# A two-helix minibinder for Clostridium FliT

A single arginine stands among the leucines, tyrosines and methionines of a long, mostly helical site on the Clostridium flagellar protein FliT. A 68-residue minibinder lies along this site, with two helices joined by a loop. Every structure and outcome here is computed, and none comes from a measurement.

Target, possibly one domain of the protein: MDANLKDILIKYKEYTMQIIKVVEEDNLDLLEELIQSRQMLVDKALNSIVEKEEGKKMYKELELDEVQEKLNTLMSVKLEAVRAEMEKVAKSKRANNSYNKRYTSATIFSKKI

Starting binder, the first lead: MSEEEEEEEEEKREKKLEIYEAIDEERKAFDKFIKKFISDDDPIPEEEIEKLRKISRKSLELIKELLQ

Modelled complex:
Amino acid sequence: MDANLKDILIKYKEYTMQIIKVVEEDNLDLLEELIQSRQMLVDKALNSIVEKEEGKKMYKELELDEVQEKLNTLMSVKLEAVRAEMEKVAKSKRANNSYNKRYTSATIFSKKI
Amino acid sequence: MSEEEEEEEEEKREKKLEIYEAIDEERKAFDKFIKKFISDDDPIPEEEIEKLRKISRKSLELIKELLQ
């Protein structure tokens, strides 16, 4: 366990901030590399934890909870927006179908005596 | 707008939803792990460490598949 846990967590924070920016911009093409790089850092950090108190101290010192909360808020907003757009499209399709089925034939009234 | 273009836009929205859901699932798993790590004095069970690794790997594999 020669890896410096603090250096690993600093890089984790940096990748998380980049992921936040990419998601804010809906730039999905860059996500794979960022997520893969951050996953490797998670693995390294989990293998490097020597004492729980040291990990708690570094997490607080680096303000990782602030970055994670920013990602939490962003994902909630993005997911809500996409789901709302999909629901709006579905409502439009149902409304169009309802109007078409309510069509009253003028043929009934155009029949002459 | 063509019917083909409307289907492509819907597929893009569905793909984006799945990618963002995968990111959010990993975030939730990490938050749960950290809350347990911070609040408990006990050592973290190996089962919890492996659970986080599995969810993180699953999210990456899904994102790779969706971005092809």

Each variant makes two edits to the current lead and is compared with it. Edited residues belong to the binder, and their contact partners to the target.

## Glu26Asp and Ile34Tyr

With aspartate in place of Glu26 and tyrosine in place of Ile34, the first variant is a poorer predicted binder. Asp26 keeps the salt bridge to the target's Arg38. Tyr34 still meets Tyr59, adds Leu9 and hydrogen-bonds to the Gly55 backbone. The binder's nearby Phe37 loses contacts, so the larger ring may disturb its neighbours.

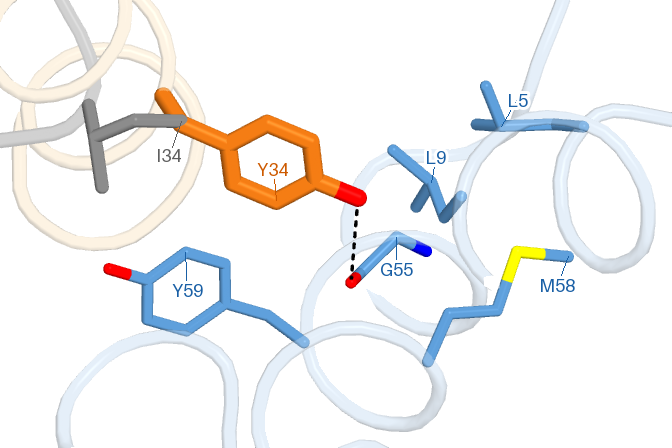
Tyrosine in place of Ile34 near target Leu9, Gly55 and Tyr59, with the old side chain gray, the new one orange and the target blue. Only one of the repeated predictions is pictured each time, with dashes for its possible hydrogen bonds; the text follows the consensus of the predictions, so the two can differ.

## Arg27Pro and Asp31His

Proline in place of Arg27, with histidine in place of Asp31, is predicted to destabilize the complex. His31 gains packing against the target's Asp65 and Gln68, but Pro27 retains only Leu71 and gives up a hydrogen bond to Asn72. Proline also lacks the backbone NH that a helix needs, which probably adds to the cost.

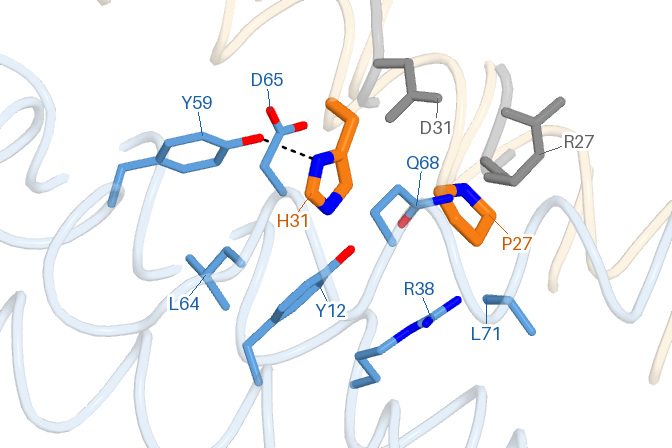
Proline at 27 and histidine at 31, with target Asp65, Gln68 and Leu71.

## Leu17Met and Tyr20Lys

This variant has methionine in place of Leu17 and lysine in place of Tyr20, and it comes out far behind in the prediction. No reliable bound arrangement emerges. In the current lead, Leu17 touches the target's Val82 and Met86, while Tyr20 lies among Val23, Leu28, Met75, Lys78 and Leu79. Putting a charge into that largely hydrophobic patch is the likelier culprit.

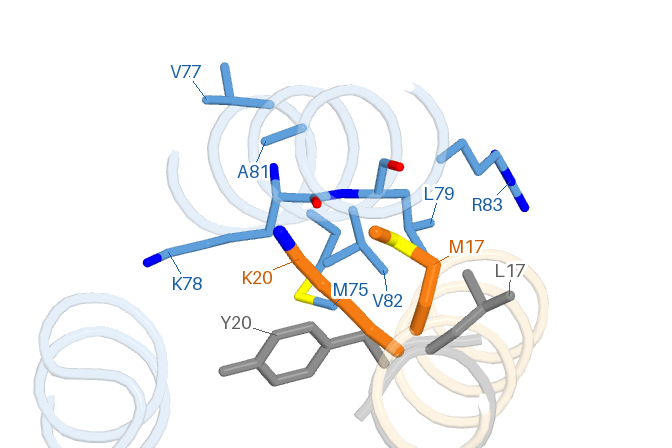
Methionine at 17 and lysine at 20, overlaid on the earlier pose near target Met75, Leu79 and Val82.

## Arg53Gln and Arg57Val

Glutamine in place of Arg53 and valine in place of Arg57 give a variant that is inferior by the score. On the second helix, Arg53 forms a salt bridge with the target's Asp43 and a hydrogen bond with Asn47; neutral Gln53 only rests against Leu46. Position 57 has little contact to lose, which points to Arg53 as the greater loss.

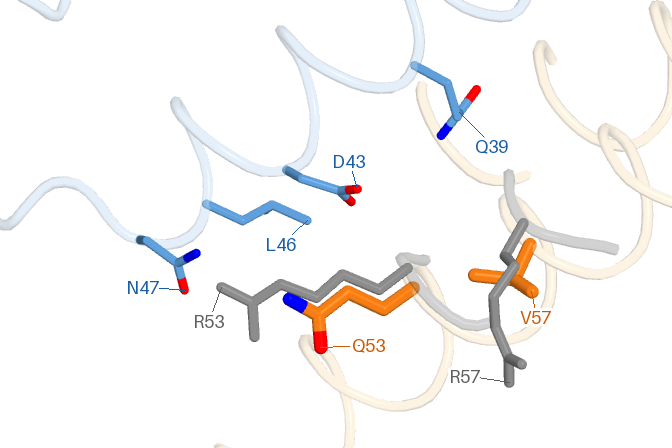
Glutamine at 53 and valine at 57, with target Gln39, Asp43, Leu46 and Asn47.

## Arg53Gly and Lys64Arg

The prediction puts glycine in place of Arg53, paired with arginine in place of Lys64, behind the current lead. Arg64 gains a salt bridge to the target's Glu32, but Gly53 has no side chain to reach Asp43 or Asn47. Glycine may also loosen the helix.

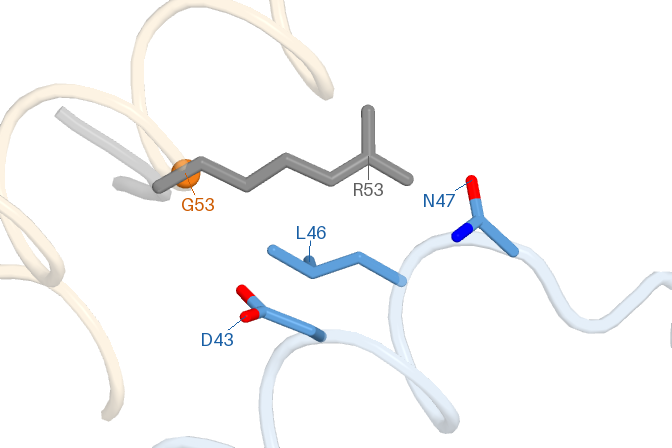
Glycine in place of Arg53, with target Asp43, Leu46 and Asn47.

## Lys16Arg and Phe37Lys

Arginine in place of Lys16 and lysine in place of Phe37 are predicted to stabilize the complex, and this variant becomes the current lead. Arg16 loses the salt bridge to the target's Asp26 and only grazes Leu28. At the end of the first helix, Phe37 lies against Ile49, Lys52, Gly55 and Lys56, whereas Lys37 touches Val50 and hydrogen-bonds to the Ala45 backbone. A flexible, positive side chain may suit the carbonyls where that target helix ends.

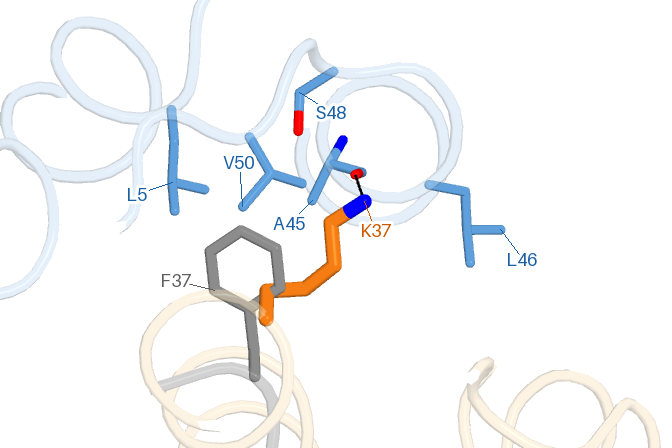
Lysine in place of Phe37 near target Ala45 and Val50, with the old binder overlaid on the new pose.

## Asp31Ser and Leu67Thr

Serine in place of Asp31 and threonine in place of Leu67 leave predicted binding about level. Ser31 trades a hydrogen bond with the target's Tyr59 for one with Gln68. At the binder's tail, Leu67 touches Asp29, while Thr67 just brushes Glu32. Both positions seem tolerant, but the edits are not kept.

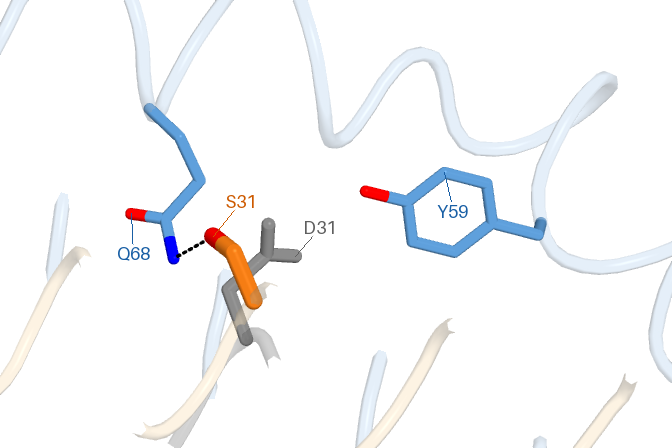
Serine in place of Asp31, with target Tyr59 and Gln68.

## Ile38Leu and Ser56Ala

With leucine in place of Ile38 and alanine in place of Ser56, the variant ties with the current lead by the score and is set aside. Leu38 meets the same target residues as isoleucine: Leu5, Gly55, Lys56 and Tyr59. Ala56 still touches Gln39, so similar size apparently suffices at both positions.

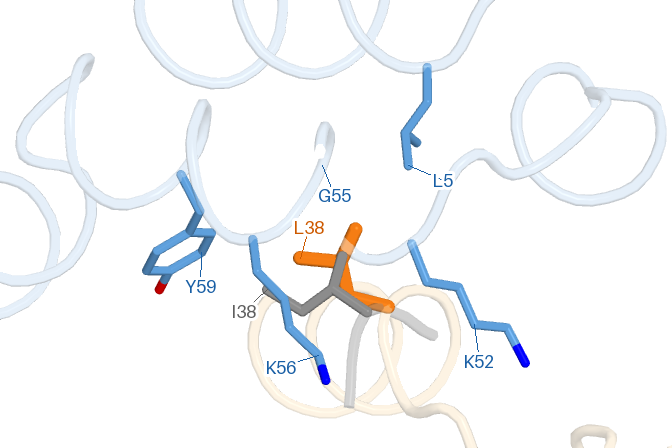
Leucine in place of Ile38, with target Leu5, Gly55, Lys56 and Tyr59.

## Arg16Trp and Ile23Ala

A poorer predicted binder results from tryptophan in place of Arg16 and alanine in place of Ile23. Trp16 spreads over the target from Val22 to Leu31, far beyond the arginine's contact. Ala23, however, leaves Leu31, Leu71 and Met75 for Ile35 and Arg38. New surface at the edge may not repay lost hydrophobic packing in the centre.

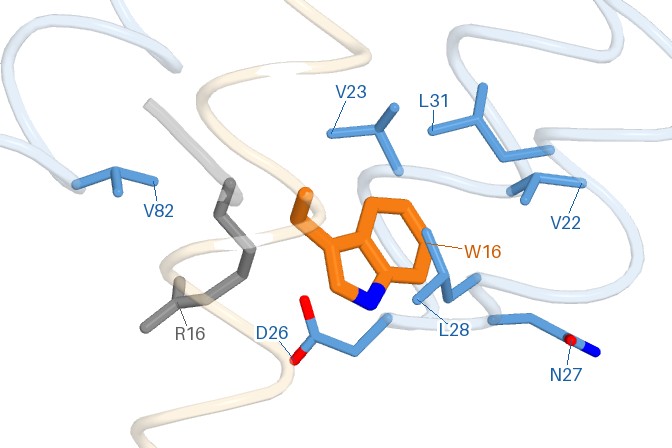
Tryptophan in place of Arg16, with target Val22, Val23, Asp26, Leu28 and Leu31.

## Asp24Gly and Arg53Glu

Together, glycine in place of Asp24 and glutamate in place of Arg53 are predicted to destabilize the complex. Gly24 loses the hydrogen bond to the target's Asn72 and most contact with Met75. Glu53 puts a negative charge beside Asp43, where arginine forms a salt bridge. Either change could account for the decline.

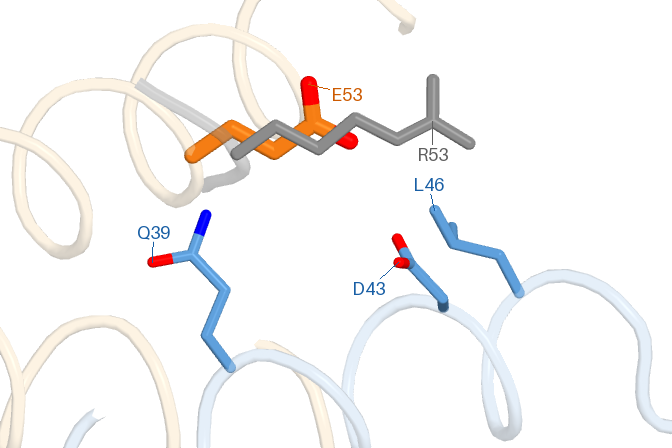
Glutamate in place of Arg53, with target Gln39, Asp43 and Leu46.

## Glu3Asn and Lys37Glu

Asparagine in place of Glu3 and glutamate in place of Lys37 make a much poorer predicted binder. Position 3 scarcely meets the target in either form. Glu37 touches Ile49 but loses Val50 and cannot donate a hydrogen bond to the Ala45 carbonyl. The charge reversal is the probable cause, since the end of that target helix should disfavor an acid.

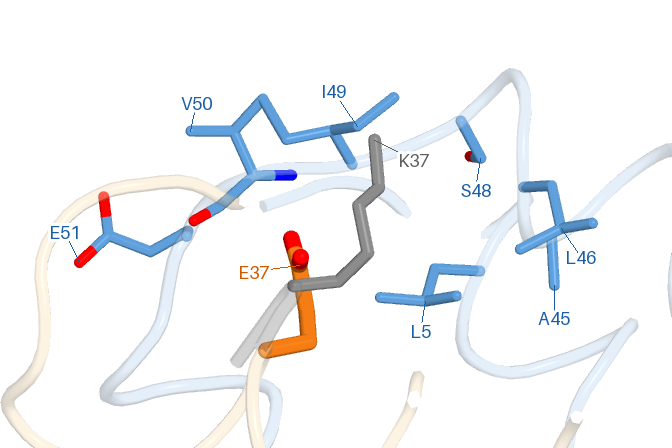
Glutamate in place of Lys37, with target Ala45, Ile49 and Val50.

## Arg13Asn and Ile38Tyr

The variant with asparagine in place of Arg13 and tyrosine in place of Ile38 is far inferior by the score. Asn13 stays on the target's Met86 but leaves Glu85 for Val82, removing a positive charge from beside an acid. Tyr38 exchanges Tyr59 for Lys52, and the binder's Lys37 loses Val50. The ring may be too bulky here, though the two effects cannot be separated.

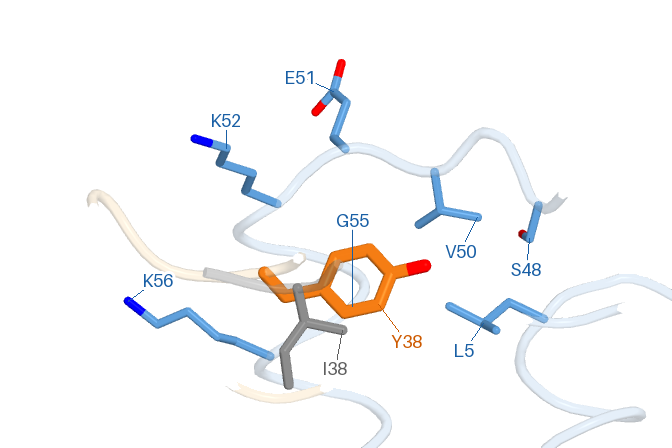
Tyrosine in place of Ile38, with target Leu5, Lys52, Gly55 and Lys56.

## Ile34Val and Leu60Phe

Valine in place of Ile34, with phenylalanine in place of Leu60, comes out ahead in the prediction, and both edits carry forward. Val34 keeps the target's Leu9 and Tyr59. Phe60 holds Ile35 and Gln36 and reaches Gln39 instead of Glu32, so its flat ring may cover this helix face better. The binder's Arg53 loses its salt bridge to Asp43, which is evidently dispensable here.

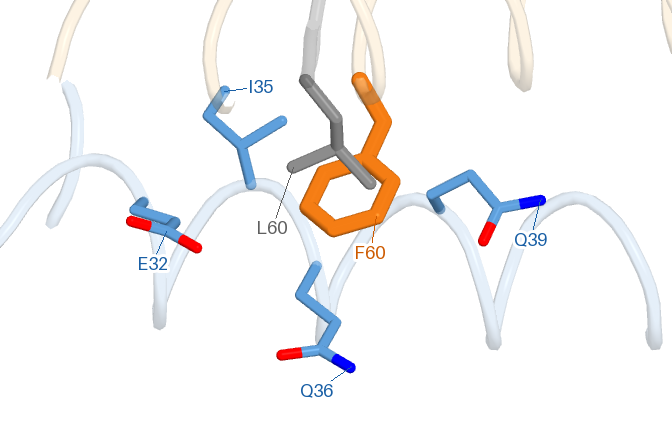
Phenylalanine in place of Leu60, with target Glu32, Ile35, Gln36 and Gln39.

## Arg13Leu and Phe33Leu

Leucine in place of both Arg13 and Phe33 is predicted to destabilize the complex severely. Leu13 still touches the target's Glu85 and Met86 but loses Val82, and Leu33 keeps Leu46 but loses Ala45. Both replacements of Arg13 accompany large declines, suggesting that its charge or reach matters, though neither is tested alone.

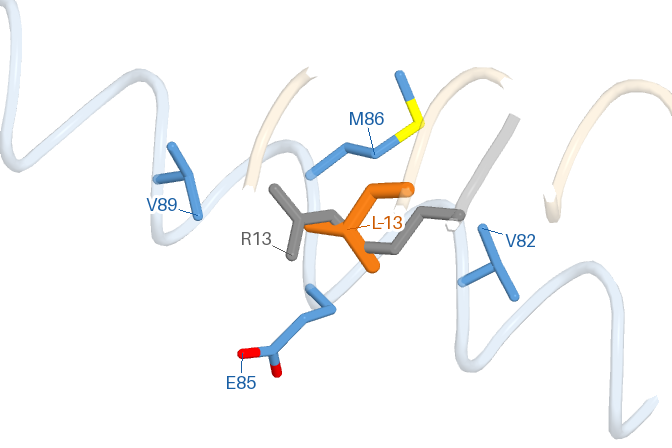
Leucine in place of Arg13, with target Val82, Glu85, Met86 and Val89.

## Asp24Asn and Arg53Lys

With asparagine in place of Asp24 and lysine in place of Arg53, the variant falls behind in the prediction. Asn24 keeps the target's Met75 and adds a hydrogen bond to Asn72, while Lys53 rests on Leu46 just as arginine does. These contacts do not explain the result.

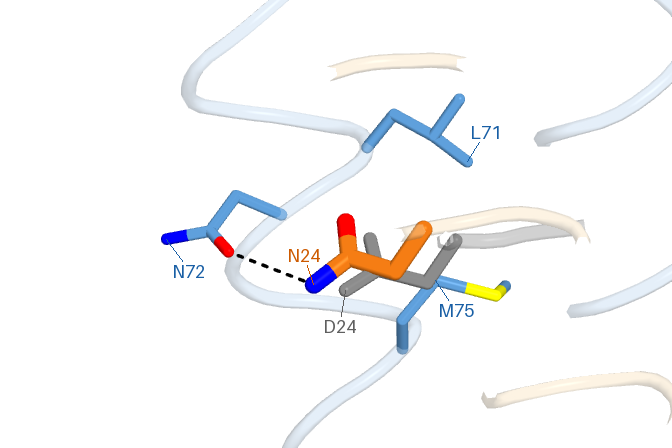
Asparagine in place of Asp24, with target Leu71, Asn72 and Met75.

## Leu52Met and Arg57Tyr

Methionine in place of Leu52 and tyrosine in place of Arg57 make no appreciable difference to the predicted stability of the complex, and the current lead stays. Met52 preserves hydrophobic packing on the target's Val42 and Leu46. Tyr57 gives up a salt bridge to Asp43 and only skims Gln39, suggesting that this bridge contributes little.

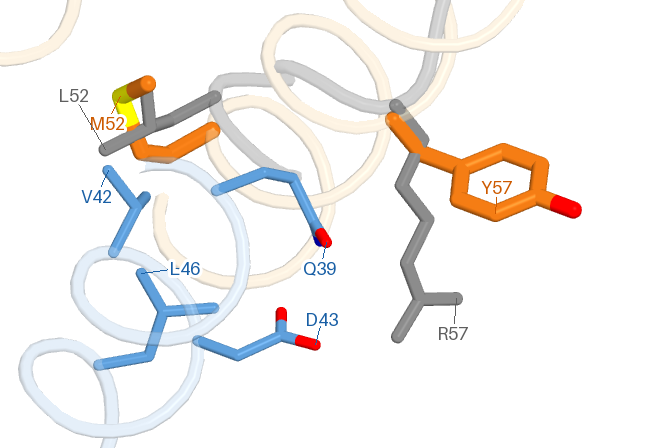
Methionine at 52 and tyrosine at 57, with target Gln39, Val42, Asp43 and Leu46.

## Arg27Tyr and Arg53Asn

Tyrosine in place of Arg27, combined with asparagine in place of Arg53, is inferior by the score. Tyr27 leaves the target's Asn72 but adds Tyr12, Thr16, Val67 and a hydrogen bond to the Leu64 backbone. The short Asn53 hardly reaches Leu46. That loss may outweigh the new contacts, or the ring may fit less well than they imply.

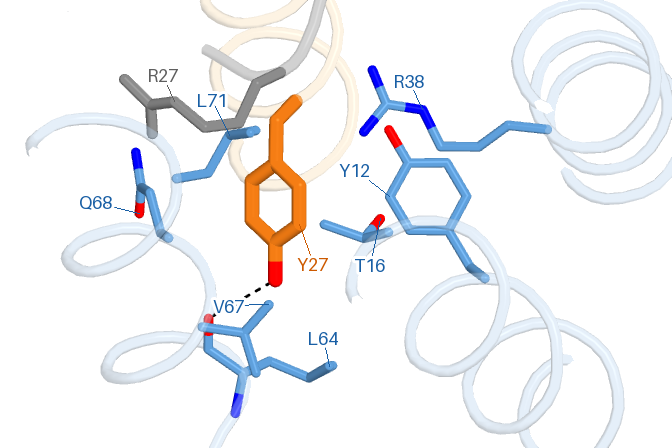
Tyrosine in place of Arg27, with target Tyr12, Thr16, Leu64, Gln68 and Leu71.

## Leu17Arg and Glu26Asn

Arginine in place of Leu17 and asparagine in place of Glu26 yield a better predicted binder, which becomes the current lead. Arg17 keeps the target's Leu79 but loses Val82 and Met86. Asn26 replaces the salt bridge to Arg38 with hydrogen bonds to both Arg38 and Gln39, and the binder's Ser56 also bonds to Gln39. This polar network may explain the gain, though neither edit is isolated.

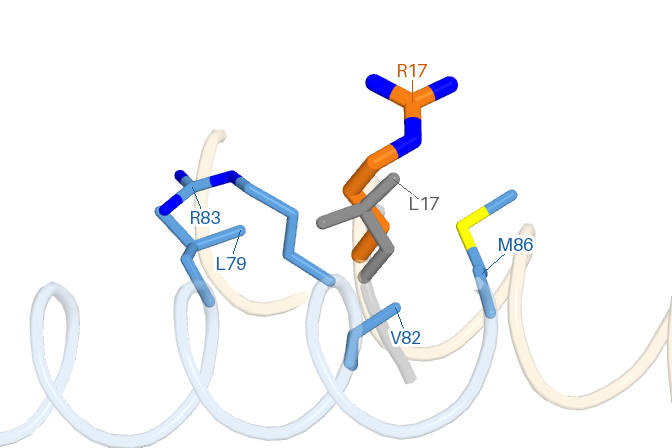
Arginine in place of Leu17, with target Leu79, Val82, Arg83 and Met86.

## Phe30Ser and Lys35Arg

Serine in place of Phe30 and arginine in place of Lys35 leave the variant far behind in the prediction. Phe30 sits among the target's Leu9, Tyr12, Val42 and Ala45, a space that serine cannot fill. Arg35 keeps the salt bridge to Asp65 but loses Tyr59. The vacated hydrophobic pocket is probably the main cost.

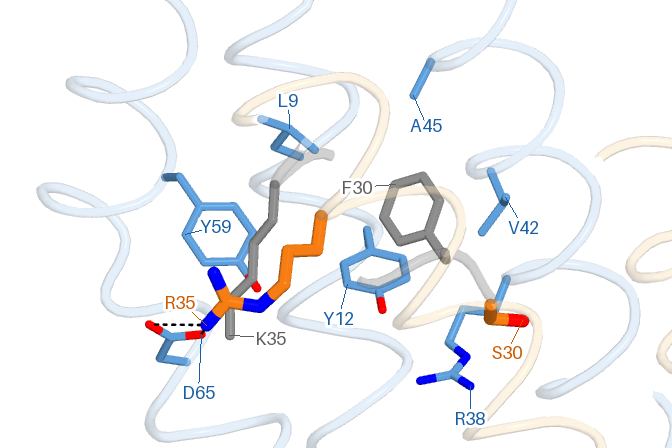
Serine at 30 and arginine at 35, with target Leu9, Tyr12, Val42, Tyr59 and Asp65.

## The resulting design

The best design carries Arg16, Arg17, Asn26, Val34, Lys37 and Phe60. It is a far better predicted binder than the start, and its interface is modelled with confidence.

Final binder: MSEEEEEEEEEKREKRREIYEAIDENRKAFDKFVKKKISDDDPIPEEEIEKLRKISRKSFELIKELLQ

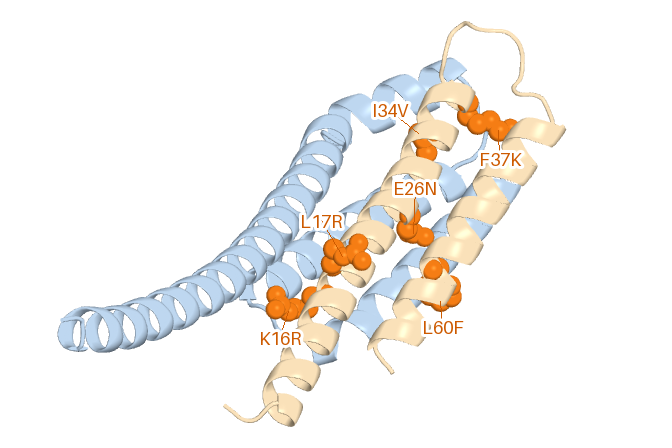
The final complex, with the target pale blue, the binder pale orange and side chains that differ from the start as orange spheres.

## What the predictions favor

The first helix carries most of the interface. Because edits come in pairs, preferences at single positions are inferences. The predictions favor aromatic side chains at binder position 20, against the target's Met75, Leu79 and Val82, and at 30, against Leu9, Tyr12 and Val42. Ile23 and Phe33 extend this hydrophobic stripe, while 34 and 38 suit aliphatic residues near the target's Tyr59. On the second helix, phenylalanine suits position 60 over the target's Ile35.

Among polar residues, the favored choices are Arg13 near the target's Glu85, Asn26 between Arg38 and Gln39, Arg27 beside Gln68 and Asn72, and Lys37 by the loop after Ala45. Every variant replacing the binder's Arg53 falls behind, even with lysine. Positions 31, 52, 56, 57 and 67 appear more forgiving.

The predictions argue against acids at 37 or 53, lysine at 20, small residues at 23 or 30, tyrosine at 34 or 38, and proline or glycine within the helices.